The surface this binder covers is built mostly from β-strands and their adjoining loops. It offers an exposed strand edge, flanked by aromatic, aliphatic and charged side chains, and belongs to a peptidase S24/S26A/S26B/S26C domain-containing protein from Bacteroides.

The target sequence, which may be one domain of the protein: MTESKVIAFSIEGDSMDNGSNESLPQGCYVFVEAYSIDNFKSSITSKPDDFWVIKTKDGYLVKQVTGYVEEDAVQCHSLNPKYQDYIIKLEDIISVYLVTARQSKIVRHFGWGSAK

The starting design, a 68-residue minibinder: QNEFELTADPEKKKAEKVFYNSKGEKHTYVIKFDDKEKEWYLEEGDENGNLLFAREVDPGTTYFGKAQ

Computed backbone of the complex, before any changes:
């Protein structure tokens, strides 16, 4: 197989930062798998703790998706308690991506030891 | 929609974009092929040249920009 396309985002802001090892702080990176809207819809109930990147007209959001709301919408949850849950209508979702890996910020490029 | 898309394109050894965040800080995002390591890298640097992030990535990897 040719190499699969890997998609990455960096995290901006603190909406998904609650200080835990499981949260997504400012500047970390996530690696994602694109989902069709149909696969997203069928996956929500089994992945309440997963992170999703959701594209709307306003840009990319990173949220947990905690359930359906009537009228074909989903409830979005931010791990940072300063942010309230809110609803996105499925019709407003342009594309959606499941986070499959995350990477903390790395100060060093690599190498055998501490070059800095 | 307006996003970065930086791709590890075998025909282009380096692609680079500059982004200013909401605080006006300049960050540079680079996907480049390192001829010594024979690997592609996705890197982010600050305005002083400090490396904030670096990771080997597969060919074809695309950085789509920021998610909030």
């Amino acid at each position: 197989m040719t190499e699969s396309k890997v998609i990455a985002f960096s995290i901006e802001g603190d909406s998904m930062d609650n200080g835990s090892n499981e949260s997504l702080p400012q500047g970390c990176y996530v690696f994602v798998e694109a989902y069709s809207i149909d696969n997203f819809k069928s996956s929500i109930t089994s992945k309440p703790d997963d992170f999703w990147v959701i594209k709307t007209k306003d840009g990319y959001l990173v949220k947990q998706v905690t359930g359906y709301v009537e009228e074909d919408a989903v409830q979005c949850h931010s791990l940072n308690p300063k942010y309230q849950d809110y609803i996105i209508k499925l019709e407003d979702i342009i594309s959606v991506y499941l986070v499959t890996a995350r990477q903390s910020k790395i100060v060093r490029h690599f190498g055998w030891g501490s070059a800095k | 929609q307006n996003e970065f898309e930086l791709t590890a394109d075998p025909e282009k050894k380096k692609a680079e974009k500059v982004f200013y965040n909401s605080k006006g800080e300049k960050h540079t995002y680079v996907i480049k092929f390192d001829d010594k390591e024979k690997e592609w890298y996705l890197e982010e640097g600050d305005e002083n040249g400090n490396l904030l992030f670096a990771r080997e990535v597969d060919p074809g990897t695309t950085y789509f920009g920021k998610a909030q």

All structures and binding outcomes described here are computed predictions rather than assay results. Each mutant is made from, and compared with, the best design so far, called the template.

## Mutant 1: F64Y

Binder Phe64, on strand 6, pairs its backbone with target Ala8 and rests against Ile7, Phe9, Tyr60 and Tyr97. Swap in F64Y and the binder is predicted to bind much like the template, which is kept.

Tyr64 hydrogen-bonds to target Lys5 but leaves Tyr60, and the gain and loss may cancel.

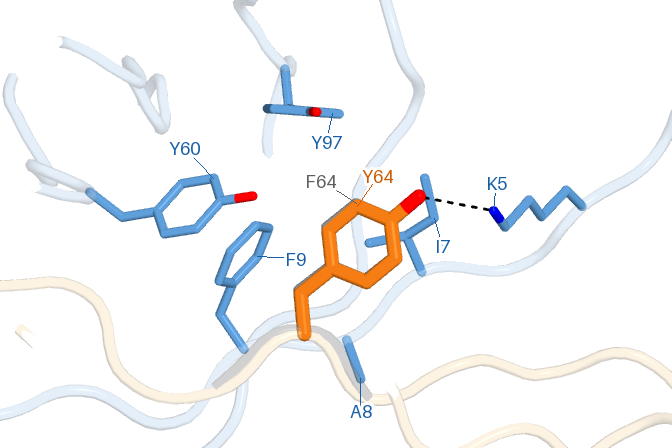
F64Y, with the old side chain gray, the new one orange, and target residues, including Lys5, Ile7, Phe9 and Tyr60, blue. In every panel, a dashed line is a polar contact in that particular model; a bond that most other predictions lack is treated as absent in the text.

## Mutant 2: K66H

Lys66, in the binder's tail, forms a salt bridge with target Glu12. With K66H, predicted affinity rises, and the mutant becomes the template.

His66 touches Glu12 without the bridge, while binder Ser22 and Leu51 gain contacts with target Glu12 and Arg108, respectively. A shorter side chain may give Ser22 room to approach.

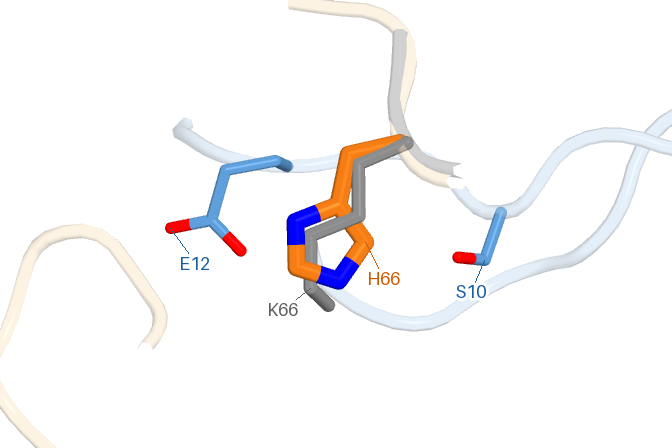
K66H beside target Ser10 and Glu12.

## Mutant 3: R55M and H66P

Binder Arg55, on strand 5, lies against target Phe31 and hydrogen-bonds to Gln103; binder His66 touches target Glu12. Carrying R55M and H66P, the modelled complex appears more stable than the template, and both edits are adopted.

Met55 contacts target Tyr29, Phe31 and Gln103, whereas Pro66 only grazes the surface. Methionine plausibly suits the aromatic patch and proline may stiffen the tail, but their contributions cannot be separated.

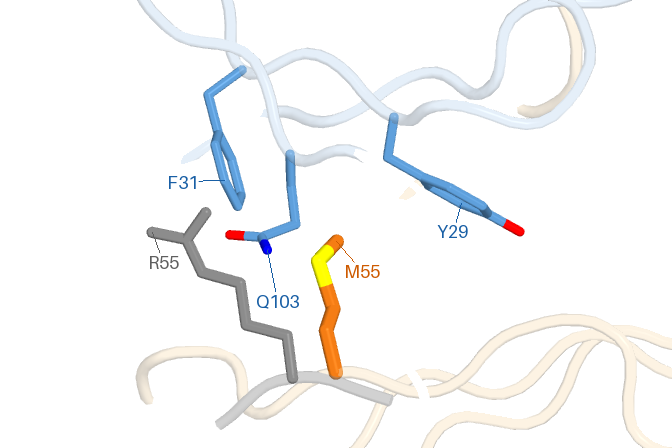
R55M with target Tyr29, Phe31 and Gln103.

## Mutant 4: A54V and D58P

Binder Ala54, on strand 5, brushes target Ile106 and Val107, and binder Asp58, in the following loop, brushes target Val6. Swap in A54V and D58P and the design ends up a stronger predicted binder, so both carry forward.

Val54 stays at the margin, while Pro58 settles against Val6. Added nonpolar contact or a better-ordered backbone could explain the gain, though neither edit is tested alone.

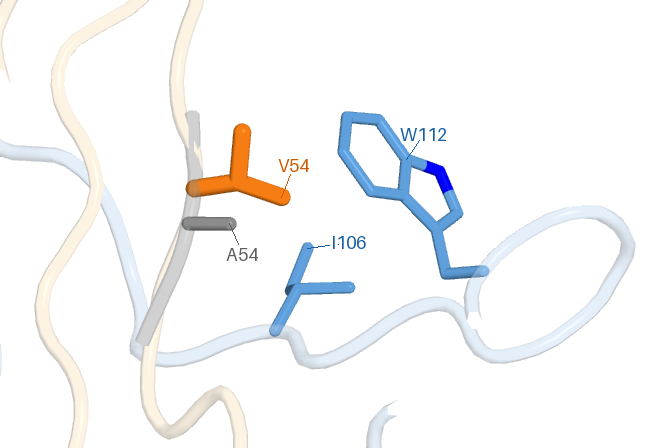
A54V near target Ile106 and Trp112.

## Mutant 5: E44M

Binder Glu44, on strand 4, hydrogen-bonds to target Tyr29. When the binder is modified through E44M, its computed affinity falls sharply, and the template stands.

Met44 scarcely reaches Tyr29. A thioether is probably a poor substitute for a carboxylate as partner to the tyrosine hydroxyl.

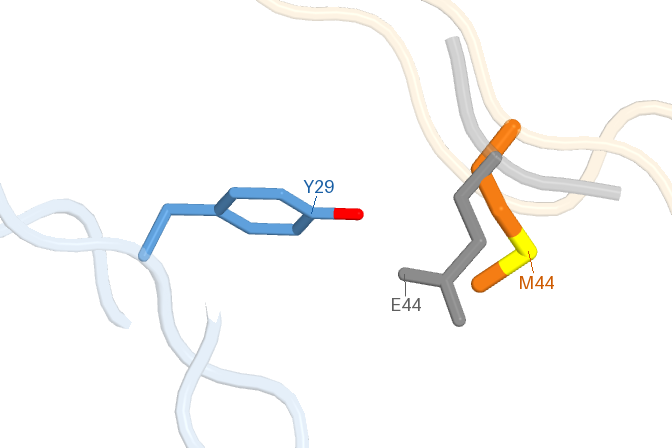
E44M beside target Tyr29.

## Mutant 6: E44I

The same binder Glu44, bonded to target Tyr29, now becomes isoleucine. Carrying E44I, the complex is predicted to be far less stable than the template, and the edit is dropped.

No reliable binding geometry emerges. Isoleucine, like methionine, removes the carboxylate, which suggests that this position needs its polar interaction.

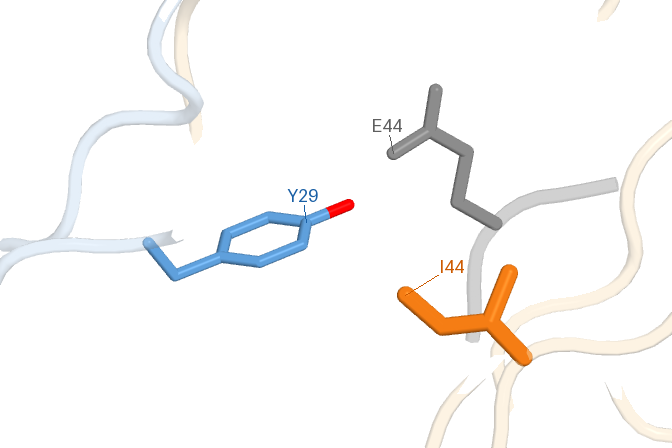
E44I beside target Tyr29.

## Mutant 7: E3R and V57R

Binder Glu3, on strand 1, forms a salt bridge with target Lys55, and binder loop residue Val57 touches target Phe31. Swap in E3R and V57R and the binder is expected to be much weaker, so neither is kept.

The mutant cannot be placed with confidence. Arg3 may repel Lys55, and Arg57 puts a charge at a nonpolar contact; either could be responsible.

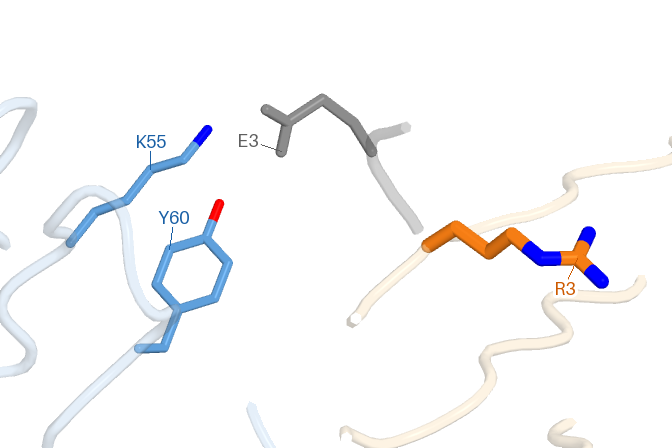
E3R, laid onto the template's pose, with target Lys55 and Tyr60.

## Mutant 8: G65K and Q68F

Binder Gly65 pairs its backbone with target Ser10. The binder's terminal Gln68 does likewise with target Tyr60 and Val62, and also hydrogen-bonds to Glu12. With G65K and Q68F, predicted affinity drops steeply, leaving the template in place.

Lys65 leans on Tyr60 but loses the Ser10 pairing. Phe68 keeps its backbone bonds but not the hydrogen bond to Glu12. Either polar loss may contribute.

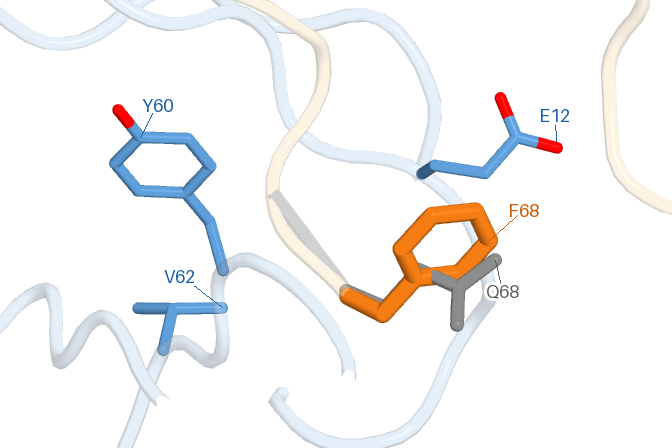
Q68F with target Glu12, Tyr60 and Val62.

## Mutant 9: L42I

Binder Leu42, on strand 4, sits against target Tyr29. Carrying L42I, the modelled complex appears much less stable than the template, so leucine stays.

Ile42 makes only glancing contact. Since the two residues are similarly hydrophobic, shape is the likely cause: branching nearer the backbone seems to draw bulk away from the ring.

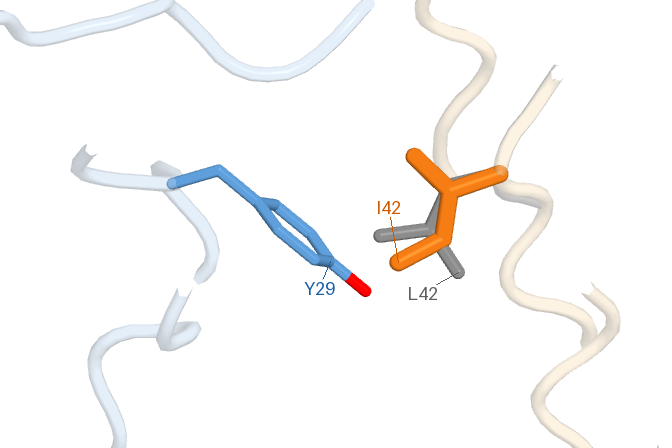
L42I beside target Tyr29.

## Mutant 10: A67M

Ala67, in the binder's tail, touches target Tyr60 and Val62 and makes backbone bonds with Ser10 and Glu12. Swap in A67M and the design ends up a weaker predicted binder, and is set aside.

Met67 also reaches target Phe9 and Val53, but target Tyr60 loses its contact with binder Phe64 and its backbone bond with binder Gln68. The extra bulk apparently displaces its neighbors.

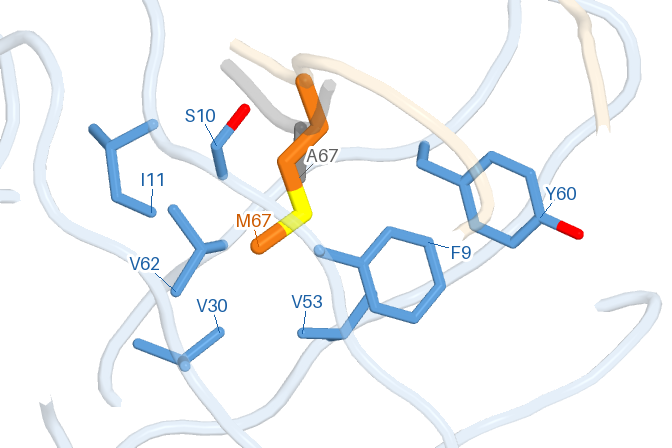
A67M among target Phe9, Val53, Tyr60 and Val62.

## Mutant 11: Y63E

Binder Tyr63, on strand 6, covers target Ala8, Phe9, Ser10 and Tyr29 and hydrogen-bonds to Ser10. Once the binder is modified through Y63E, its computed affinity falls far below that of the template, which is retained.

The bound arrangement is uncertain. Burying a carboxylate against this largely nonpolar patch is probably costly.

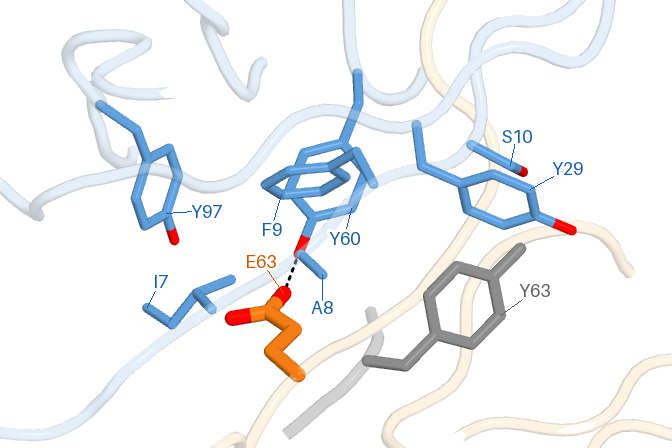
Y63E with target Ala8, Phe9, Ser10 and Tyr29.

## Mutant 12: Y63L

Binder Tyr63, on that same patch, now becomes leucine. Carrying Y63L, the complex is predicted to be more stable, and the mutant becomes the template.

Leu63 keeps target Ala8, Phe9 and Tyr29 but releases Ser10, whose backbone bond with binder Gly65 shifts to Phe64. Binder Asn2 also gains a bond to the backbone of target Asp58. Nonpolar fit seems to matter more here than the hydroxyl.

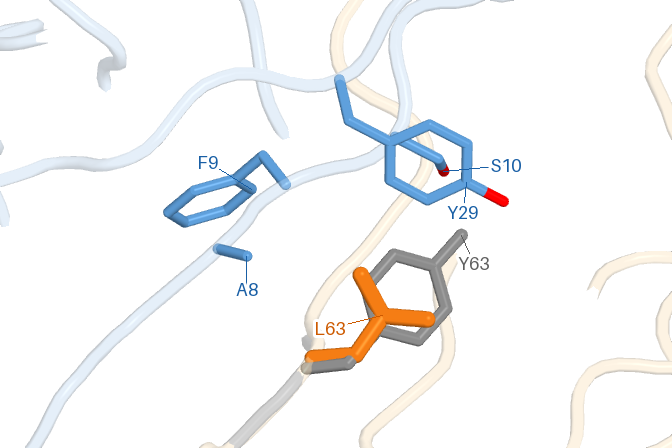
Y63L with target Ala8, Phe9, Ser10 and Tyr29.

## Mutant 13: F53H and E56H

On binder strand 5, Phe53 contacts target Tyr29, Gln103, Ser104 and Lys105, while binder Glu56 has no lasting target partner. Swap in F53H and E56H and predicted binding stays about level, so the template is unchanged.

His53 retains Tyr29 and Lys105, and His56 skims target Phe31. A smaller ring may suffice at position 53.

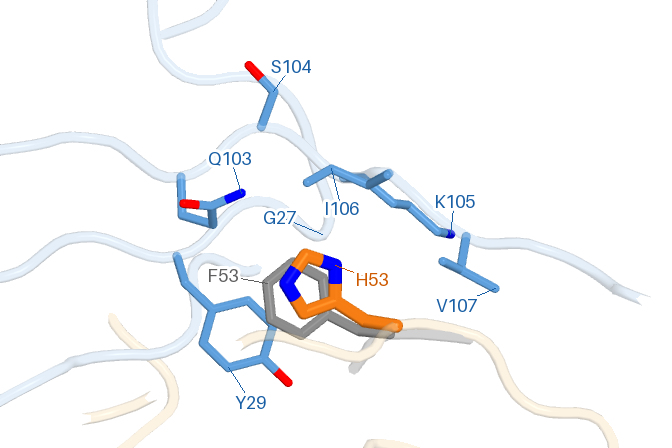
F53H with target Tyr29, Gln103, Ser104 and Lys105.

## Mutant 14: F19D and L42R

Binder Phe19, on strand 2, lightly touches target Glu12, and binder Leu42 rests on target Tyr29. With F19D and L42R, predicted affinity falls sharply, and both are discarded.

No dependable pose is found. Asp19 may repel Glu12 or disturb the binder's fold, and Arg42 may spoil the fit against Tyr29.

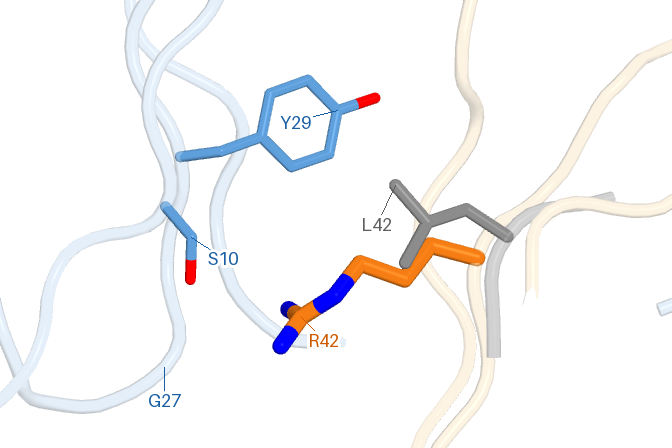
L42R near target Ser10, Gly27 and Tyr29.

## Mutant 15: E56S and P66S

Binder Glu56 makes no steady target contact, while Pro66 now lies against target Glu12. Carrying E56S and P66S, the modelled complex appears far less stable than the template, which stays.

Ser66 hydrogen-bonds to Glu12, but the tail's contacts rearrange, and binder Gln68 loses its backbone bond to target Val62. Losing proline's rigidity may be to blame, although E56S could share the cost.

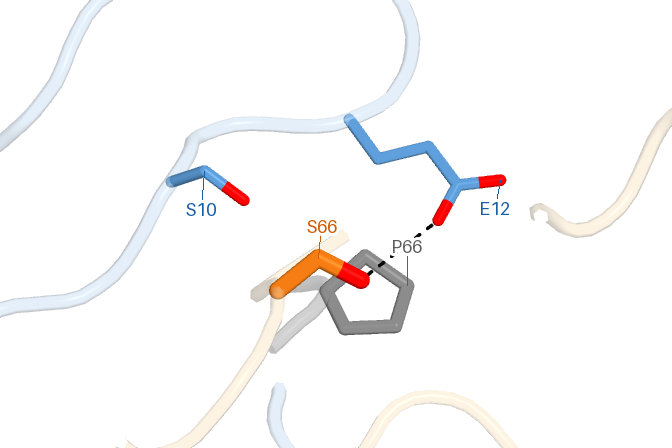
P66S beside target Ser10 and Glu12.

## Mutant 16: E56H

Binder Glu56, clear of the target, is here changed alone. Modified through E56H, the binder holds roughly steady in computed affinity, and the template is kept.

His56 likewise finds no lasting partner. This suggests that F53H in mutant 13 is also close to neutral.

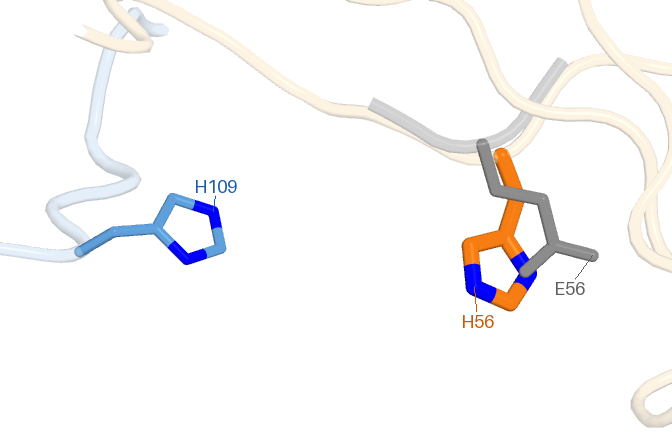
E56H with target His109.

## Mutant 17: E39K and F64L

Binder Glu39, on strand 4, has no persistent target contact, whereas Phe64 lies against target Ile7, Phe9 and Tyr60. Swap in E39K and F64L and the binder is predicted to be weaker, so neither carries forward.

Lys39 remains unengaged. Leu64 keeps its backbone bonds, but its side chain meets only Phe9. Reduced coverage is a likely cause, though the charge reversal cannot be excluded.

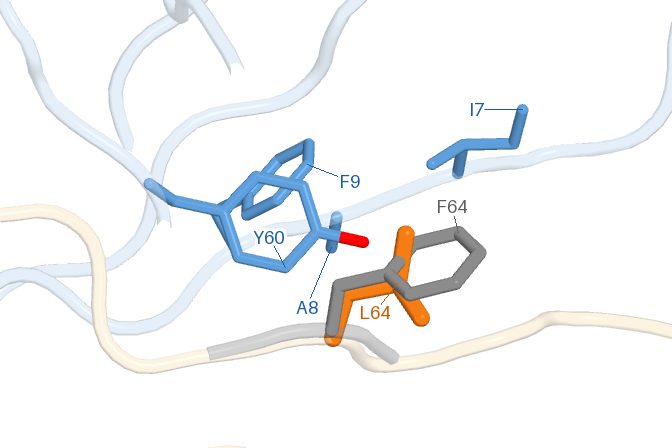
F64L with target Ile7, Ala8, Phe9 and Tyr60.

## Mutant 18: F64I and A67L

Binder Phe64 touches target Ile7, Phe9 and Tyr60, and binder Ala67 touches target Val53, Tyr60 and Val62. Carrying F64I and A67L, the computed complex appears less stable than the template, which is retained.

Ile64 keeps the same partners and Leu67 adds target Phe9 and Ile11, so local contacts do not explain the decline. Elsewhere, binder Asn2 and Gln68 lose contacts with target Asp58 and Glu12, respectively, hinting at crowding as with A67M.

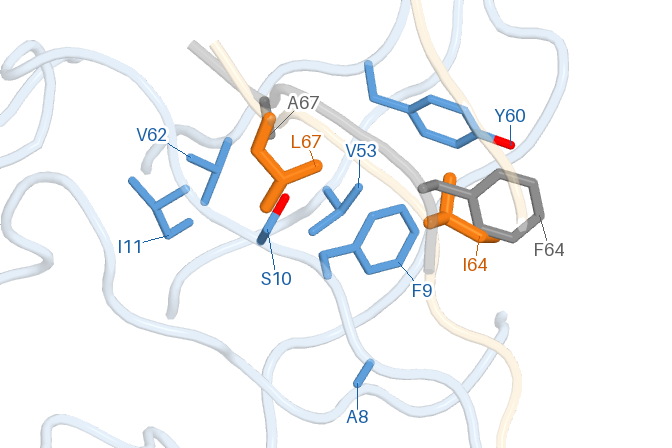
F64I and A67L among target Phe9, Ile11, Val53, Tyr60 and Val62.

## What the target asks of a binder

The best design is mutant 12, predicted to bind far better than the start, with a confidently modelled interface. Its net edits are A54V, R55M, D58P, Y63L and K66P.

Its sequence: QNEFELTADPEKKKAEKVFYNSKGEKHTYVIKFDDKEKEWYLEEGDENGNLLFVMEVPPGTTLFGPAQ

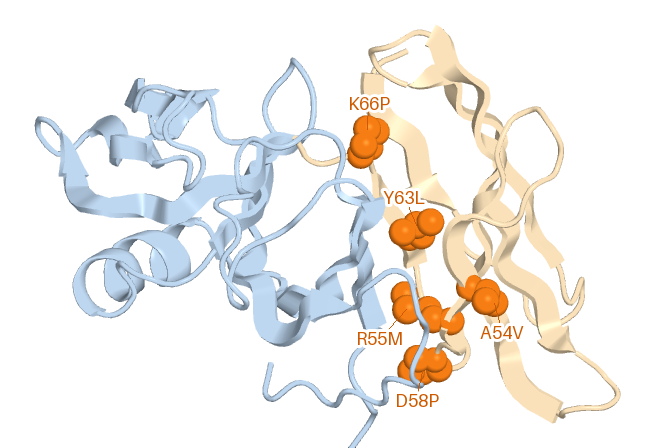
The whole final complex, with the target pale blue, the binder pale orange, and side chains that differ from the start as orange spheres.

The predictions favor a binder whose last strand and tail pair, backbone to backbone, with target Val6, Ala8, Ser10, Glu12, Tyr60 and Val62. Along this binder segment they prefer a nonpolar leucine at 63, an aromatic ring at 64 and a small alanine at 67. Prolines at 58 and 66 also feature, though each arrives with another edit.

Around target Tyr29, the favored binder residues are leucine at 42, a hydrogen-bonding glutamate at 44 and, less certainly, methionine at 55. Positions 53 and 56 tolerate histidine.

The predictions argue against nonpolar replacements at 44, isoleucine at 42, a negative charge at 63 and added bulk at 67. Paired edits also suggest keeping binder Glu3 opposite target Lys55 and leaving binder Gly65 and Gln68 alone. On this surface, extra side-chain contact appears a poor trade for backbone pairing.